# A two-helix minibinder for the anti-sigma factor antagonist of *Lentzea albidocapillata*

Target, anti-sigma factor antagonist (possibly one domain of it): MTSNPLFVVDREAVDGNLILRAAGEIDGDTVRLLDDAAAKAIESASALVVVDLTDVTFIGSTGLNELLAVTEDCRARDLTLVIAAPPGTVARRIVEISGLWDHLAVADSVSEAVSRRREHRP

Binder, starting design and first baseline: SPETRRQIKETRAAIGKTYDEVMEIEKRAAAEGMTEEDAKRLEELKDEFPVLRDKLQALVEEAN

In silico complex, binder last:
Amino acid sequence: MTSNPLFVVDREAVDGNLILRAAGEIDGDTVRLLDDAAAKAIESASALVVVDLTDVTFIGSTGLNELLAVTEDCRARDLTLVIAAPPGTVARRIVEISGLWDHLAVADSVSEAVSRRREHRP
Amino acid sequence: SPETRRQIKETRAAIGKTYDEVMEIEKRAAAEGMTEEDAKRLEELKDEFPVLRDKLQALVEEAN
């Protein structure tokens, strides 16, 4: 019921792009905080939502499933969702293990995720 | 459809179960070393992800 002090999600708007910055552990006790932040971002975003997992230190299966669900919801609403998961991070390992590159849109950084929108189809 | 949404939930659960087992094997192997049985099981689990991914993709497209 109460917030888990080992997990935070901050929302930031950068040049019209909505960035969710997550830090800590995503598990059955904390996943609702990410879910709530994502739902609010989807309701307010115009084109792009970036989920920044750079400082996430653990993602359990409930976290993986939440990322899948958010990705699917964004596609249904014609929103672009990109997961920022730099090399060497836990989030990058999940994508590598699962092979979900085509299902989860992943970038090396928030900067790359944002530039991907700007350079859509030359 | 309610059936398609049920299948989506089941497929996500299967992905989660596969992921959990991979992580459990990797955790044990890091502490105690990889056995041949673990290596074979890990390969089987990683081969399951593309199947589950494709199934999930098709179900999501059907629901949409």
């Amino acid at each position: 019921m109460t917030s888990n002090p080992l997990f935070v999600v901050d929302r930031e708007a950068v040049d019209g792009n909505l960035i969710l910055r997550a830090a800590g552990e995503i598990d059955g006790d904390t996943v609702r905080l990410l879910d709530d932040a994502a739902a609010k971002a989807i309701e307010s975003a115009s084109a792009l939502v970036v989920v920044d997992l750079t400082d996430v230190t653990f993602i359990g299966s409930t976290g993986l499933n939440e990322l899948l669900a958010v990705t699917e919801d964004c596609r249904a609403r014609d929103l672009t969702l990109v997961i920022a998961a730099p090399p060497g991070t836990v989030a990058r390992r999940i994508v590598e293990i699962s092979g979900l590159w085509d299902h989860l849109a992943v970038a090396d950084s928030v900067s790359e995720a944002v530039s991907r929108r700007r350079e859509h189809r030359p | 459809s309610p059936e398609t949404r049920r299948q989506i939930k089941e497929t996500r659960a299967a992905i989660g179960k596969t992921y959990d087992e991979v992580m459990e094997i990797e955790k044990r192997a890091a502490a105690e070393g990889m056995t041949e049985e673990d290596a074979k099981r890990l390969e089987e689990l990683k081969d399951e992800f593309p199947v589950l991914r494709d199934k999930l993709q098709a179900l999501v497209e059907e629901a949409n």

The structures and the binding outcomes described here were all calculated by computer; none was measured in an experiment.

## The His103 edge and the Arg93 contact

Trial 1 made the replacement L56K on the binder's second helix, and it came out far behind the baseline in the prediction. Leu56 had packed against the target's His103. With Lys56, the model no longer placed the binder with any confidence, so no new contact can be described. A likely reason is that lysine put a charge where an oily side chain had been resting. The baseline stayed as it was.

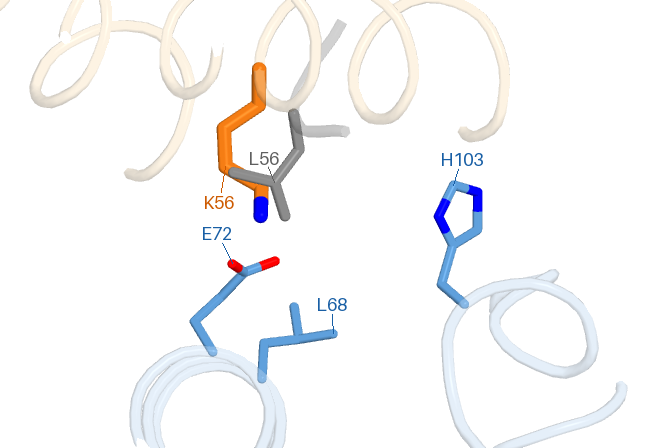
Close-up of L56K, with the old side chain in gray, the new one in orange and the target's Leu68, Glu72 and His103 in blue. Here and below, any dashes link polar atoms that lie close in one sampled model; the text follows the consensus of the predictions, so the two can differ.

Trial 2 paired E26K on helix 1 with L56V on helix 2. The prediction put this pair far behind, and the baseline was kept. Glu26 had formed a salt bridge with the target's Arg93, while Leu56 packed on His103; neither contact could be traced in the variant, whose placement was unreliable. Lys26 would probably have repelled Arg93, since both are positive. Valine is only a shorter oily side chain, but the trial cannot divide the loss between the two.

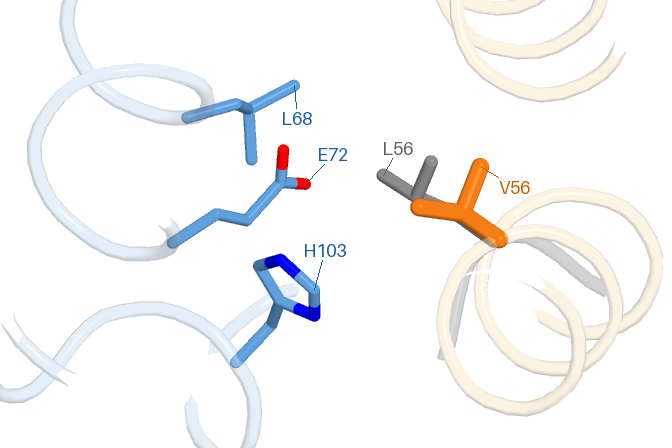
Close-up of L56V, laid onto the earlier design's pose, with the target's Leu68, Glu72 and His103.

Trial 3 tested V22Y on helix 1, which came out level with the baseline in the prediction and was not carried forward. Val22 had packed on the target's Ile97, and so did Tyr22. Elsewhere, the hydrogen bond from the backbone of the binder's Arg12 to the target's Asn65 disappeared. Ile97 seems able to accept either a small oily side chain or a large aromatic one here.

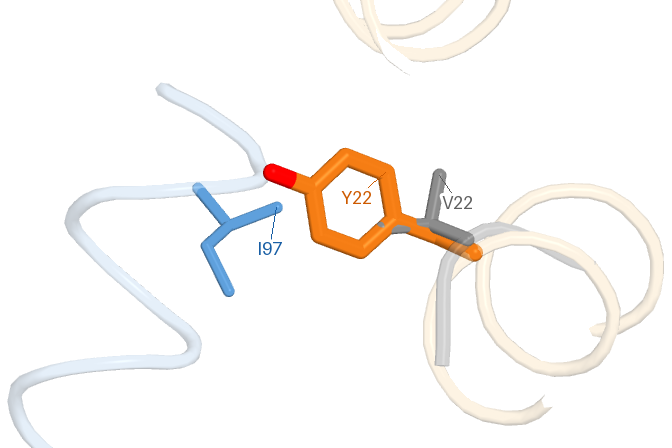
Close-up of V22Y beside the target's Ile97.

Trial 4 joined E26V to F49L, one replacement on each helix, and fell far behind in the prediction. Before the change, Glu26 held its salt bridge with the target's Arg93 and Phe49 packed on Ser98. Afterward the binder had no dependable position. Valine has no charge to offer Arg93, which may account for part of the loss, though the trial does not separate it from the effect of Leu49. The baseline was unchanged.

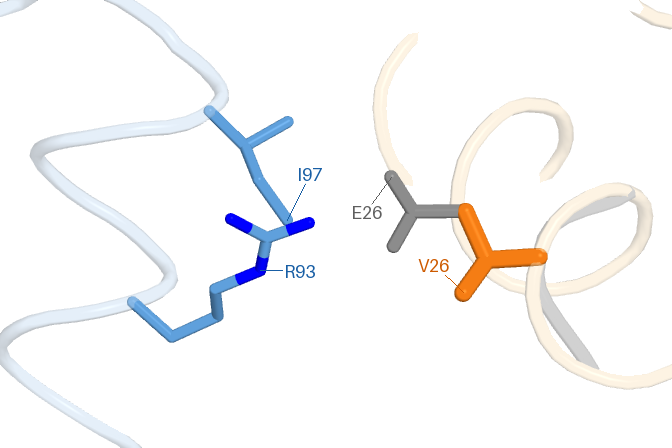
Close-up of E26V, laid onto the earlier design's pose, with the target's Arg93 and Ile97.

Trial 5 combined E26T with L56Y and came out behind in the prediction, plainly but not by the widest margin. The baseline therefore remained. Its Glu26–Arg93 salt bridge and its Leu56 packing on His103 had no reliable counterpart in the variant. Threonine is polar but uncharged, so it could not have restored the salt bridge. How much Tyr56 contributed, for good or ill, is unknown.

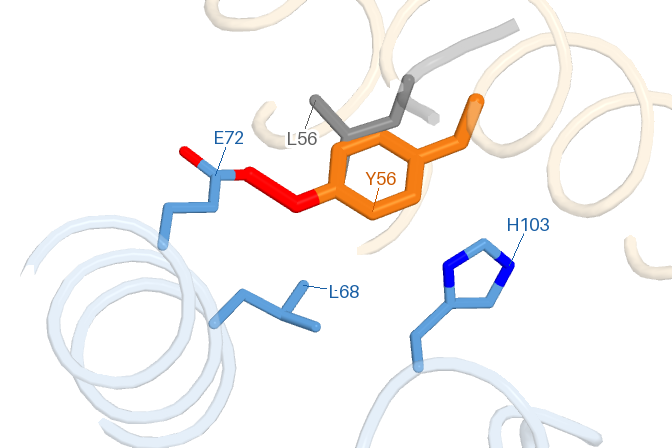
Close-up of L56Y, with the target's Leu68, Glu72 and His103.

## The face of helix 1, and Phe49 across from it

Trial 6 made Y19A/E26R, both on helix 1, and landed far behind the baseline in the prediction. Tyr19 had been one of the busiest binder residues: its side chain hydrogen-bonded to the backbone of the target's Ile59 and packed on Gly60, Ser61, Leu64 and Ile94. Alanine has neither the ring nor the hydroxyl needed for those contacts. Arg26, meanwhile, would have faced Arg93 with a like charge. Either could have hurt, and the variant had no trustworthy pose to settle the matter. The baseline held.

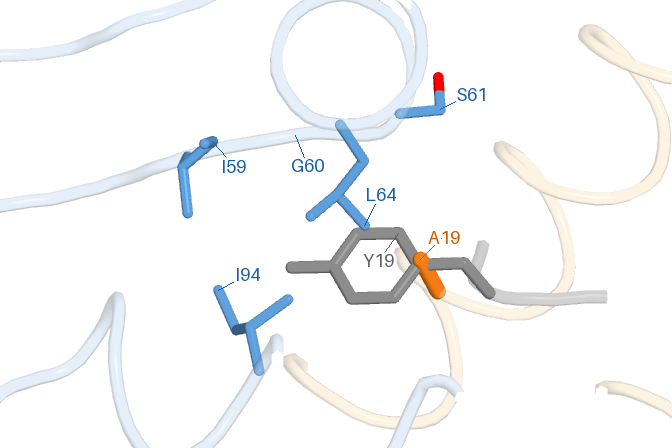
Close-up of Y19A, with the target's Ile59, Gly60, Ser61, Leu64 and Ile94.

Trial 7 brought together R12H and Y19E, and this pair too was predicted far behind. In the baseline, Arg12 formed a salt bridge with the target's Glu72, packed on Ala69 and used its backbone to hydrogen-bond to Asn65. Tyr19 made the contacts described in the previous trial. Glutamate would have set a negative charge near Leu64 and Ile94, a probable handicap, but His12 changed at the same time and the binder was not confidently placed. The baseline was retained.

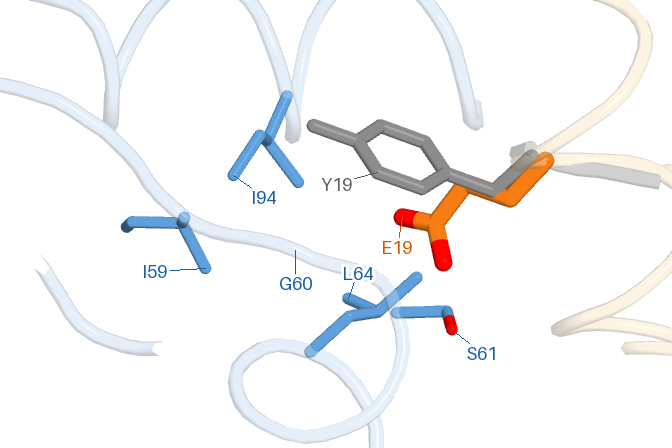
Close-up of Y19E, laid onto the earlier design's pose, with the target's Ile59, Gly60, Ser61, Leu64 and Ile94.

Trial 8 introduced D20H on helix 1 and F49W on helix 2, and the prediction ranked the result far behind. Asp20 had hydrogen-bonded to the target's Ser61, and Phe49 had packed on Ser98. No clear placement survived the two changes. Tryptophan keeps an aromatic surface but is bulkier than phenylalanine, so crowding is possible; the loss might equally have come from His20. The baseline did not move.

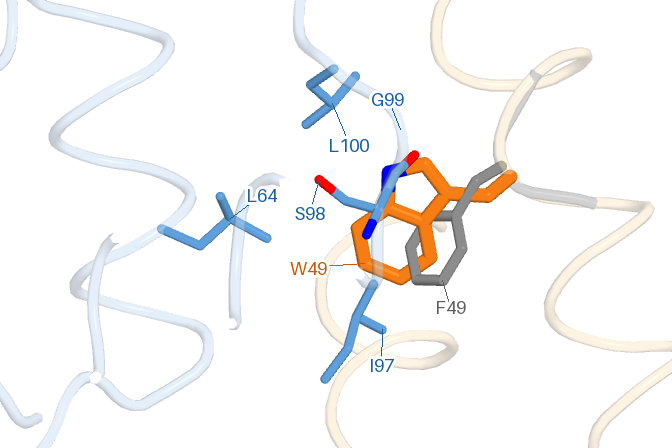
Close-up of F49W, laid onto the earlier design's pose, with the target's Leu64, Ile97, Ser98, Gly99 and Leu100.

Trial 9 made F49L alone, and it came out plainly behind in the prediction. Phe49's packing on the target's Ser98 was not replaced by any contact that could be trusted. Leucine is oily but lacks the flat aromatic ring, which may be what this position was using. The drop was smaller than when F49L was joined to E26V in trial 4, a hint that losing Glu26 carried a cost of its own. The baseline stood.

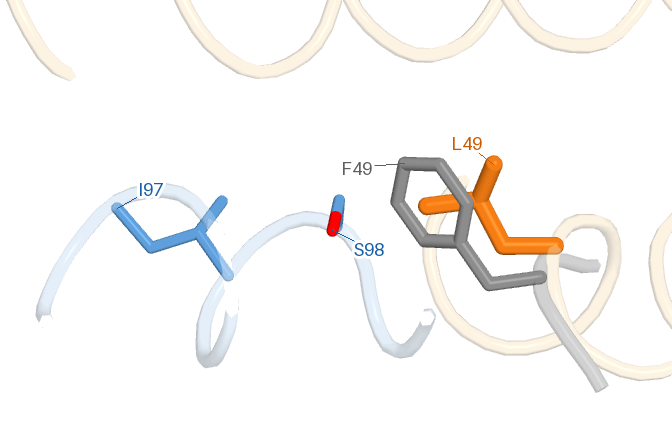
Close-up of F49L, with the target's Ile97 and Ser98.

Trial 10 made R12L, again a single replacement, and finished far behind in the prediction. Arg12 had supplied the salt bridge with the target's Glu72 and the packing on Ala69, besides its backbone hydrogen bond to Asn65. Leucine could still offer an oily surface, but it has no positive charge for Glu72, the likeliest reason for the fall. The model gave no firm pose, and the baseline was kept.

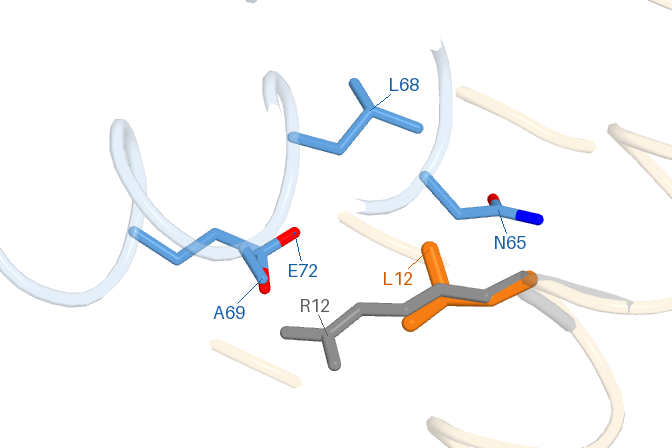
Close-up of R12L, laid onto the earlier design's pose, with the target's Asn65, Leu68, Ala69 and Glu72.

## Helix 2 over Leu68, Glu72 and Ser98

Trial 11 paired M23I on helix 1 with R53Y on helix 2. It came out far ahead in the prediction and became the new baseline. Residue 23 merely brushed the target's Ile97 before and after. Arg53 had hydrogen-bonded to the backbone of Gly99 and packed on Leu100 and His103; Tyr53 packed on Leu68, Glu72, Leu100 and His103 and hydrogen-bonded to Glu72. Nearby, the binder's Lys46 now packed on Gly99, Phe49 on Leu64 and Pro50 on His103, while Val60 lost its packing on Glu72. The aromatic ring probably suited the oily surface of Leu68 and Leu100, but the two replacements were not tested apart.

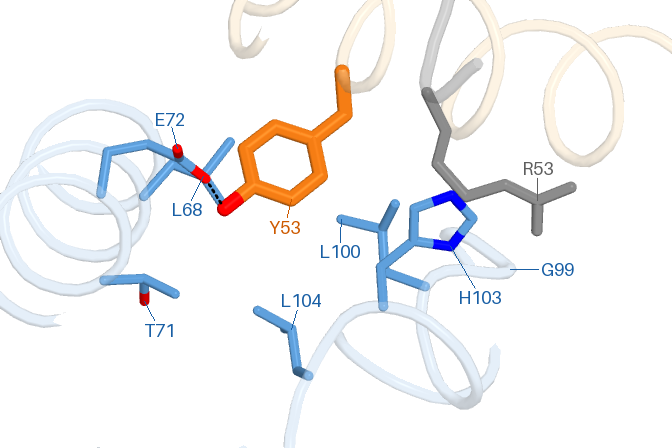
Close-up of R53Y, with the target's Leu68, Thr71, Glu72, Gly99, Leu100, His103 and Leu104.

Trial 12 applied R12V/F49S to this new baseline and came out far behind in the prediction. Arg12 had been packing on the target's Asn65 and hydrogen-bonding to it through its backbone; Phe49 had packed on Leu64 and Ser98. The variant lacked a confident placement. Serine is small and polar, a poor substitute for a ring against Leu64, and valine is shorter than arginine and uncharged. Their shares of the loss stay unknown, and the baseline was not replaced.

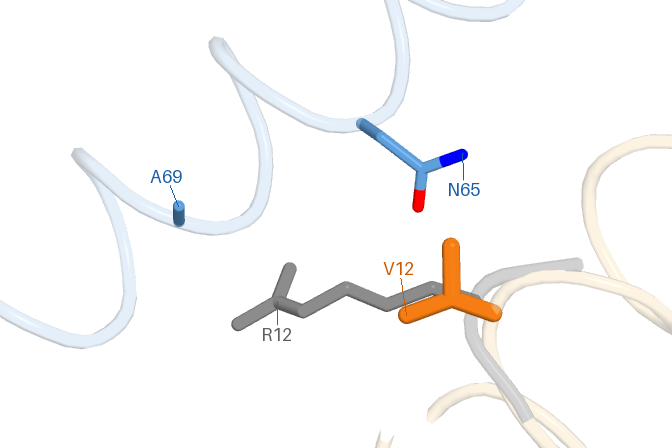
Close-up of R12V, laid onto the earlier design's pose, with the target's Asn65 and Ala69.

Trial 13 made G16P within helix 1 and was predicted far behind. Gly16 had only grazed the target's Ser61 and Asn65, so little direct contact was at stake. Proline, however, tends to disrupt a helix when placed inside one, and that probably disturbed the neighbors that did the binding in the model. No reliable pose emerged, and the baseline carried on.

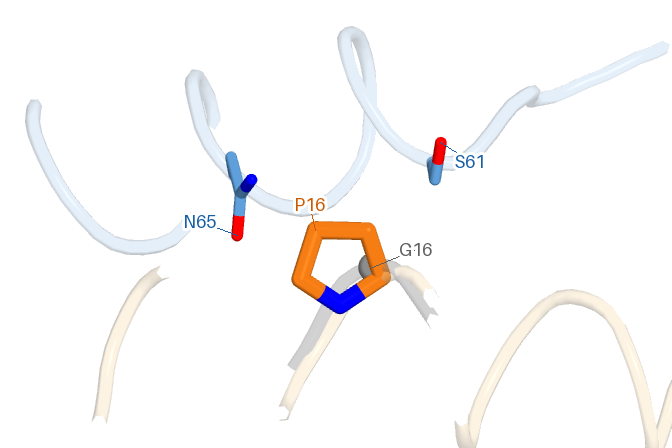
Close-up of G16P, with the target's Ser61 and Asn65.

Trial 14 made Q57D on helix 2, and this single replacement came out ahead in the prediction, becoming the baseline. Gln57 had packed on and hydrogen-bonded to the target's Glu72. Asp57 instead formed a salt bridge with Arg75 and a hydrogen bond to His103, while the binder's Arg12 gained a salt bridge with Glu72. Tyr19 now packed on Ser98, and Tyr53 hydrogen-bonded to that residue's backbone. The packing of Lys46 on Gly99, Phe49 on Leu64 and Pro50 on His103 was lost. The new pairing of opposite charges at Arg75 is the simplest explanation for the gain.

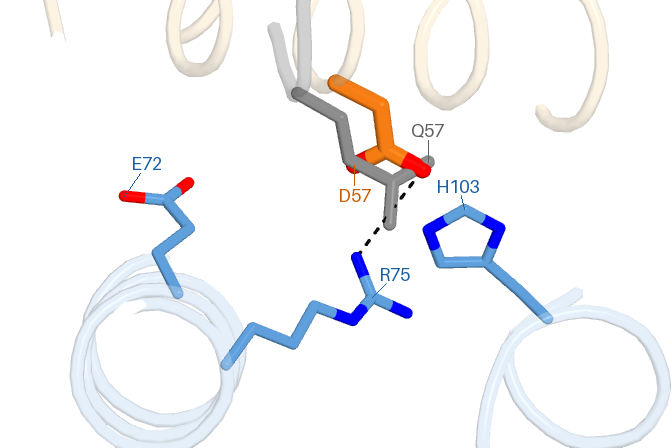
Close-up of Q57D, with the target's Glu72, Arg75 and His103.

Trial 15 joined K46L and P50K, both on helix 2, and came out ahead in the prediction; the pair was carried into the baseline. Lys46 had packed on the target's Ile97, whereas Leu46 only skimmed Glu96, Ile97, Ser98 and Gly99. Residue 50 had no lasting contact with the target either way, and the hydrogen bond from the binder's Asp20 to Ser61 was lost. These contacts do not explain the gain, nor do they show which replacement brought it.

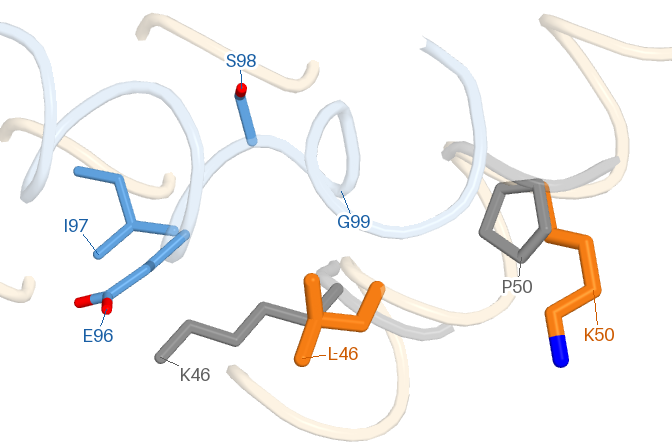
Close-up of K46L/P50K, with the target's Glu96, Ile97, Ser98 and Gly99.

## Tyr19, Tyr53 and Ile15 around the central leucines

Trial 16 made Y19L/E26V on helix 1 and dropped far behind in the prediction. Tyr19 had hydrogen-bonded to the backbone of the target's Ile59 and packed on Ile59, Gly60, Ser61, Leu64, Ile94 and Ser98; Glu26 had paired with Arg93 and packed on Ile97. Leucine has no hydroxyl for the hydrogen bond, and valine no charge for Arg93. Both losses may matter, but with no sure pose they could not be weighed separately. The baseline remained.

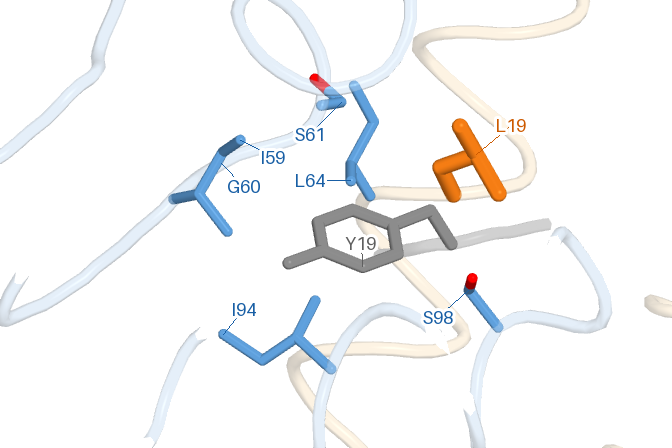
Close-up of Y19L, with the target's Ile59, Gly60, Ser61, Leu64, Ile94 and Ser98.

Trial 17 made Y53M on helix 2 and came out far behind, although the binder was still clearly placed. Met53 kept the packing on the target's Leu68, Leu100 and His103 but lost Gly99 and the hydrogen bond to the backbone of Ser98. Contacts shifted elsewhere: Asp20 regained Ser61, Leu46 packed on Ile97 and Phe49 on Leu64, while Ile15 lost Leu68, Tyr19 lost Ser98 and Val22 lost Ile97. Methionine has neither ring nor hydroxyl, which probably explains much of the drop. The baseline was kept.

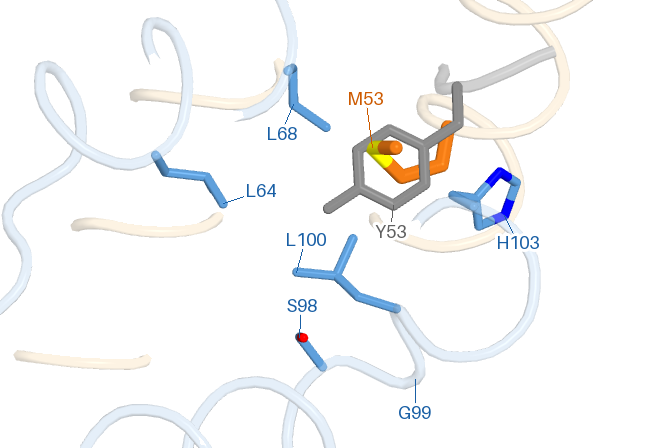
Close-up of Y53M, with the target's Leu64, Leu68, Ser98, Gly99, Leu100 and His103.

Trial 18 made I15L on helix 1, and the prediction placed it far behind. Ile15 had packed on the target's Leu68; Leu15 just touched Asn65. Phe49 gained packing on Leu64 and Leu100, but Tyr19 lost Ser98, and Tyr53 lost both its hydrogen bond to the Ser98 backbone and its packing on Gly99. The two side chains are equally oily and equal in size, so their different branching is the probable cause. The baseline was left in place.

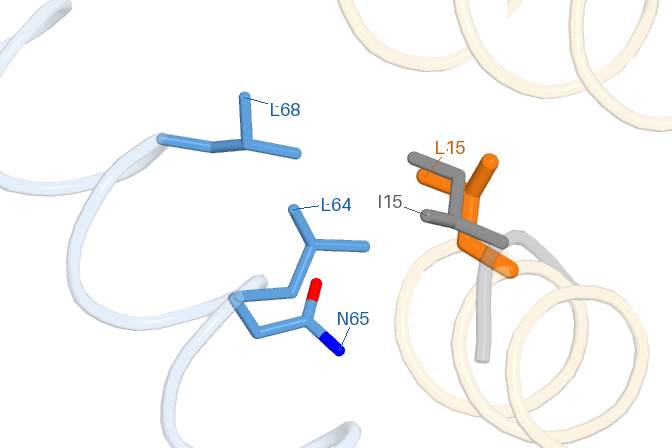
Close-up of I15L, with the target's Leu64, Asn65 and Leu68.

## The overall best and what this target wants

The best design overall was the one reached in trial 15, carrying M23I, R53Y, Q57D, K46L and P50K. It was predicted far ahead of the starting design.

Binder, final design: SPETRRQIKETRAAIGKTYDEVIEIEKRAAAEGMTEEDAKRLEELLDEFKVLYDKLDALVEEAN

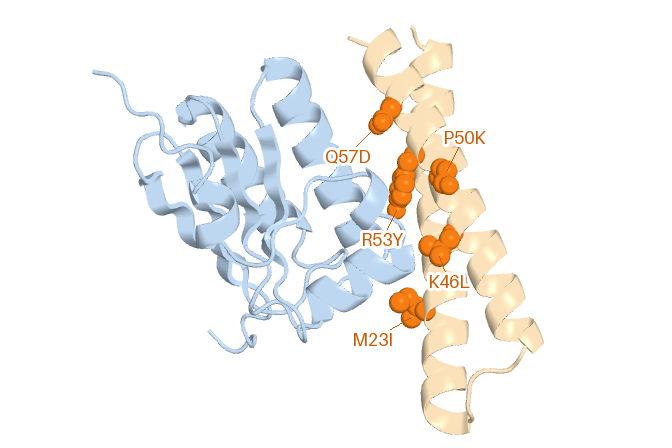
The whole final complex, with the target in pale blue, the binder in pale orange and the side chains that differ from the start as orange spheres.

On helix 1, the predictions favor keeping Arg12, whose positive charge can meet the target's Glu72; leucine alone there was costly. They favor Ile15 against Leu68, and no proline at position 16. Tyr19 reaches from Ile59 to Ile94 with both ring and hydroxyl, and Glu26 answers Arg93 with the opposite charge. Every variant at 19 or 26 fell behind, but always with a second replacement, so the case for each is strong rather than proven. Position 22 is more tolerant: valine and tyrosine came out level.

On helix 2, the predictions favor an aromatic residue with a hydroxyl at 53, since methionine lost ground there, and a negative charge at 57 to pair with Arg75. Phenylalanine suits 49 better than leucine; tryptophan and serine were tried only in company. Position 56 wants an oily side chain, and lysine should be avoided. The benefit of Leu46 and Lys50 belongs to the pair, and its cause remains open.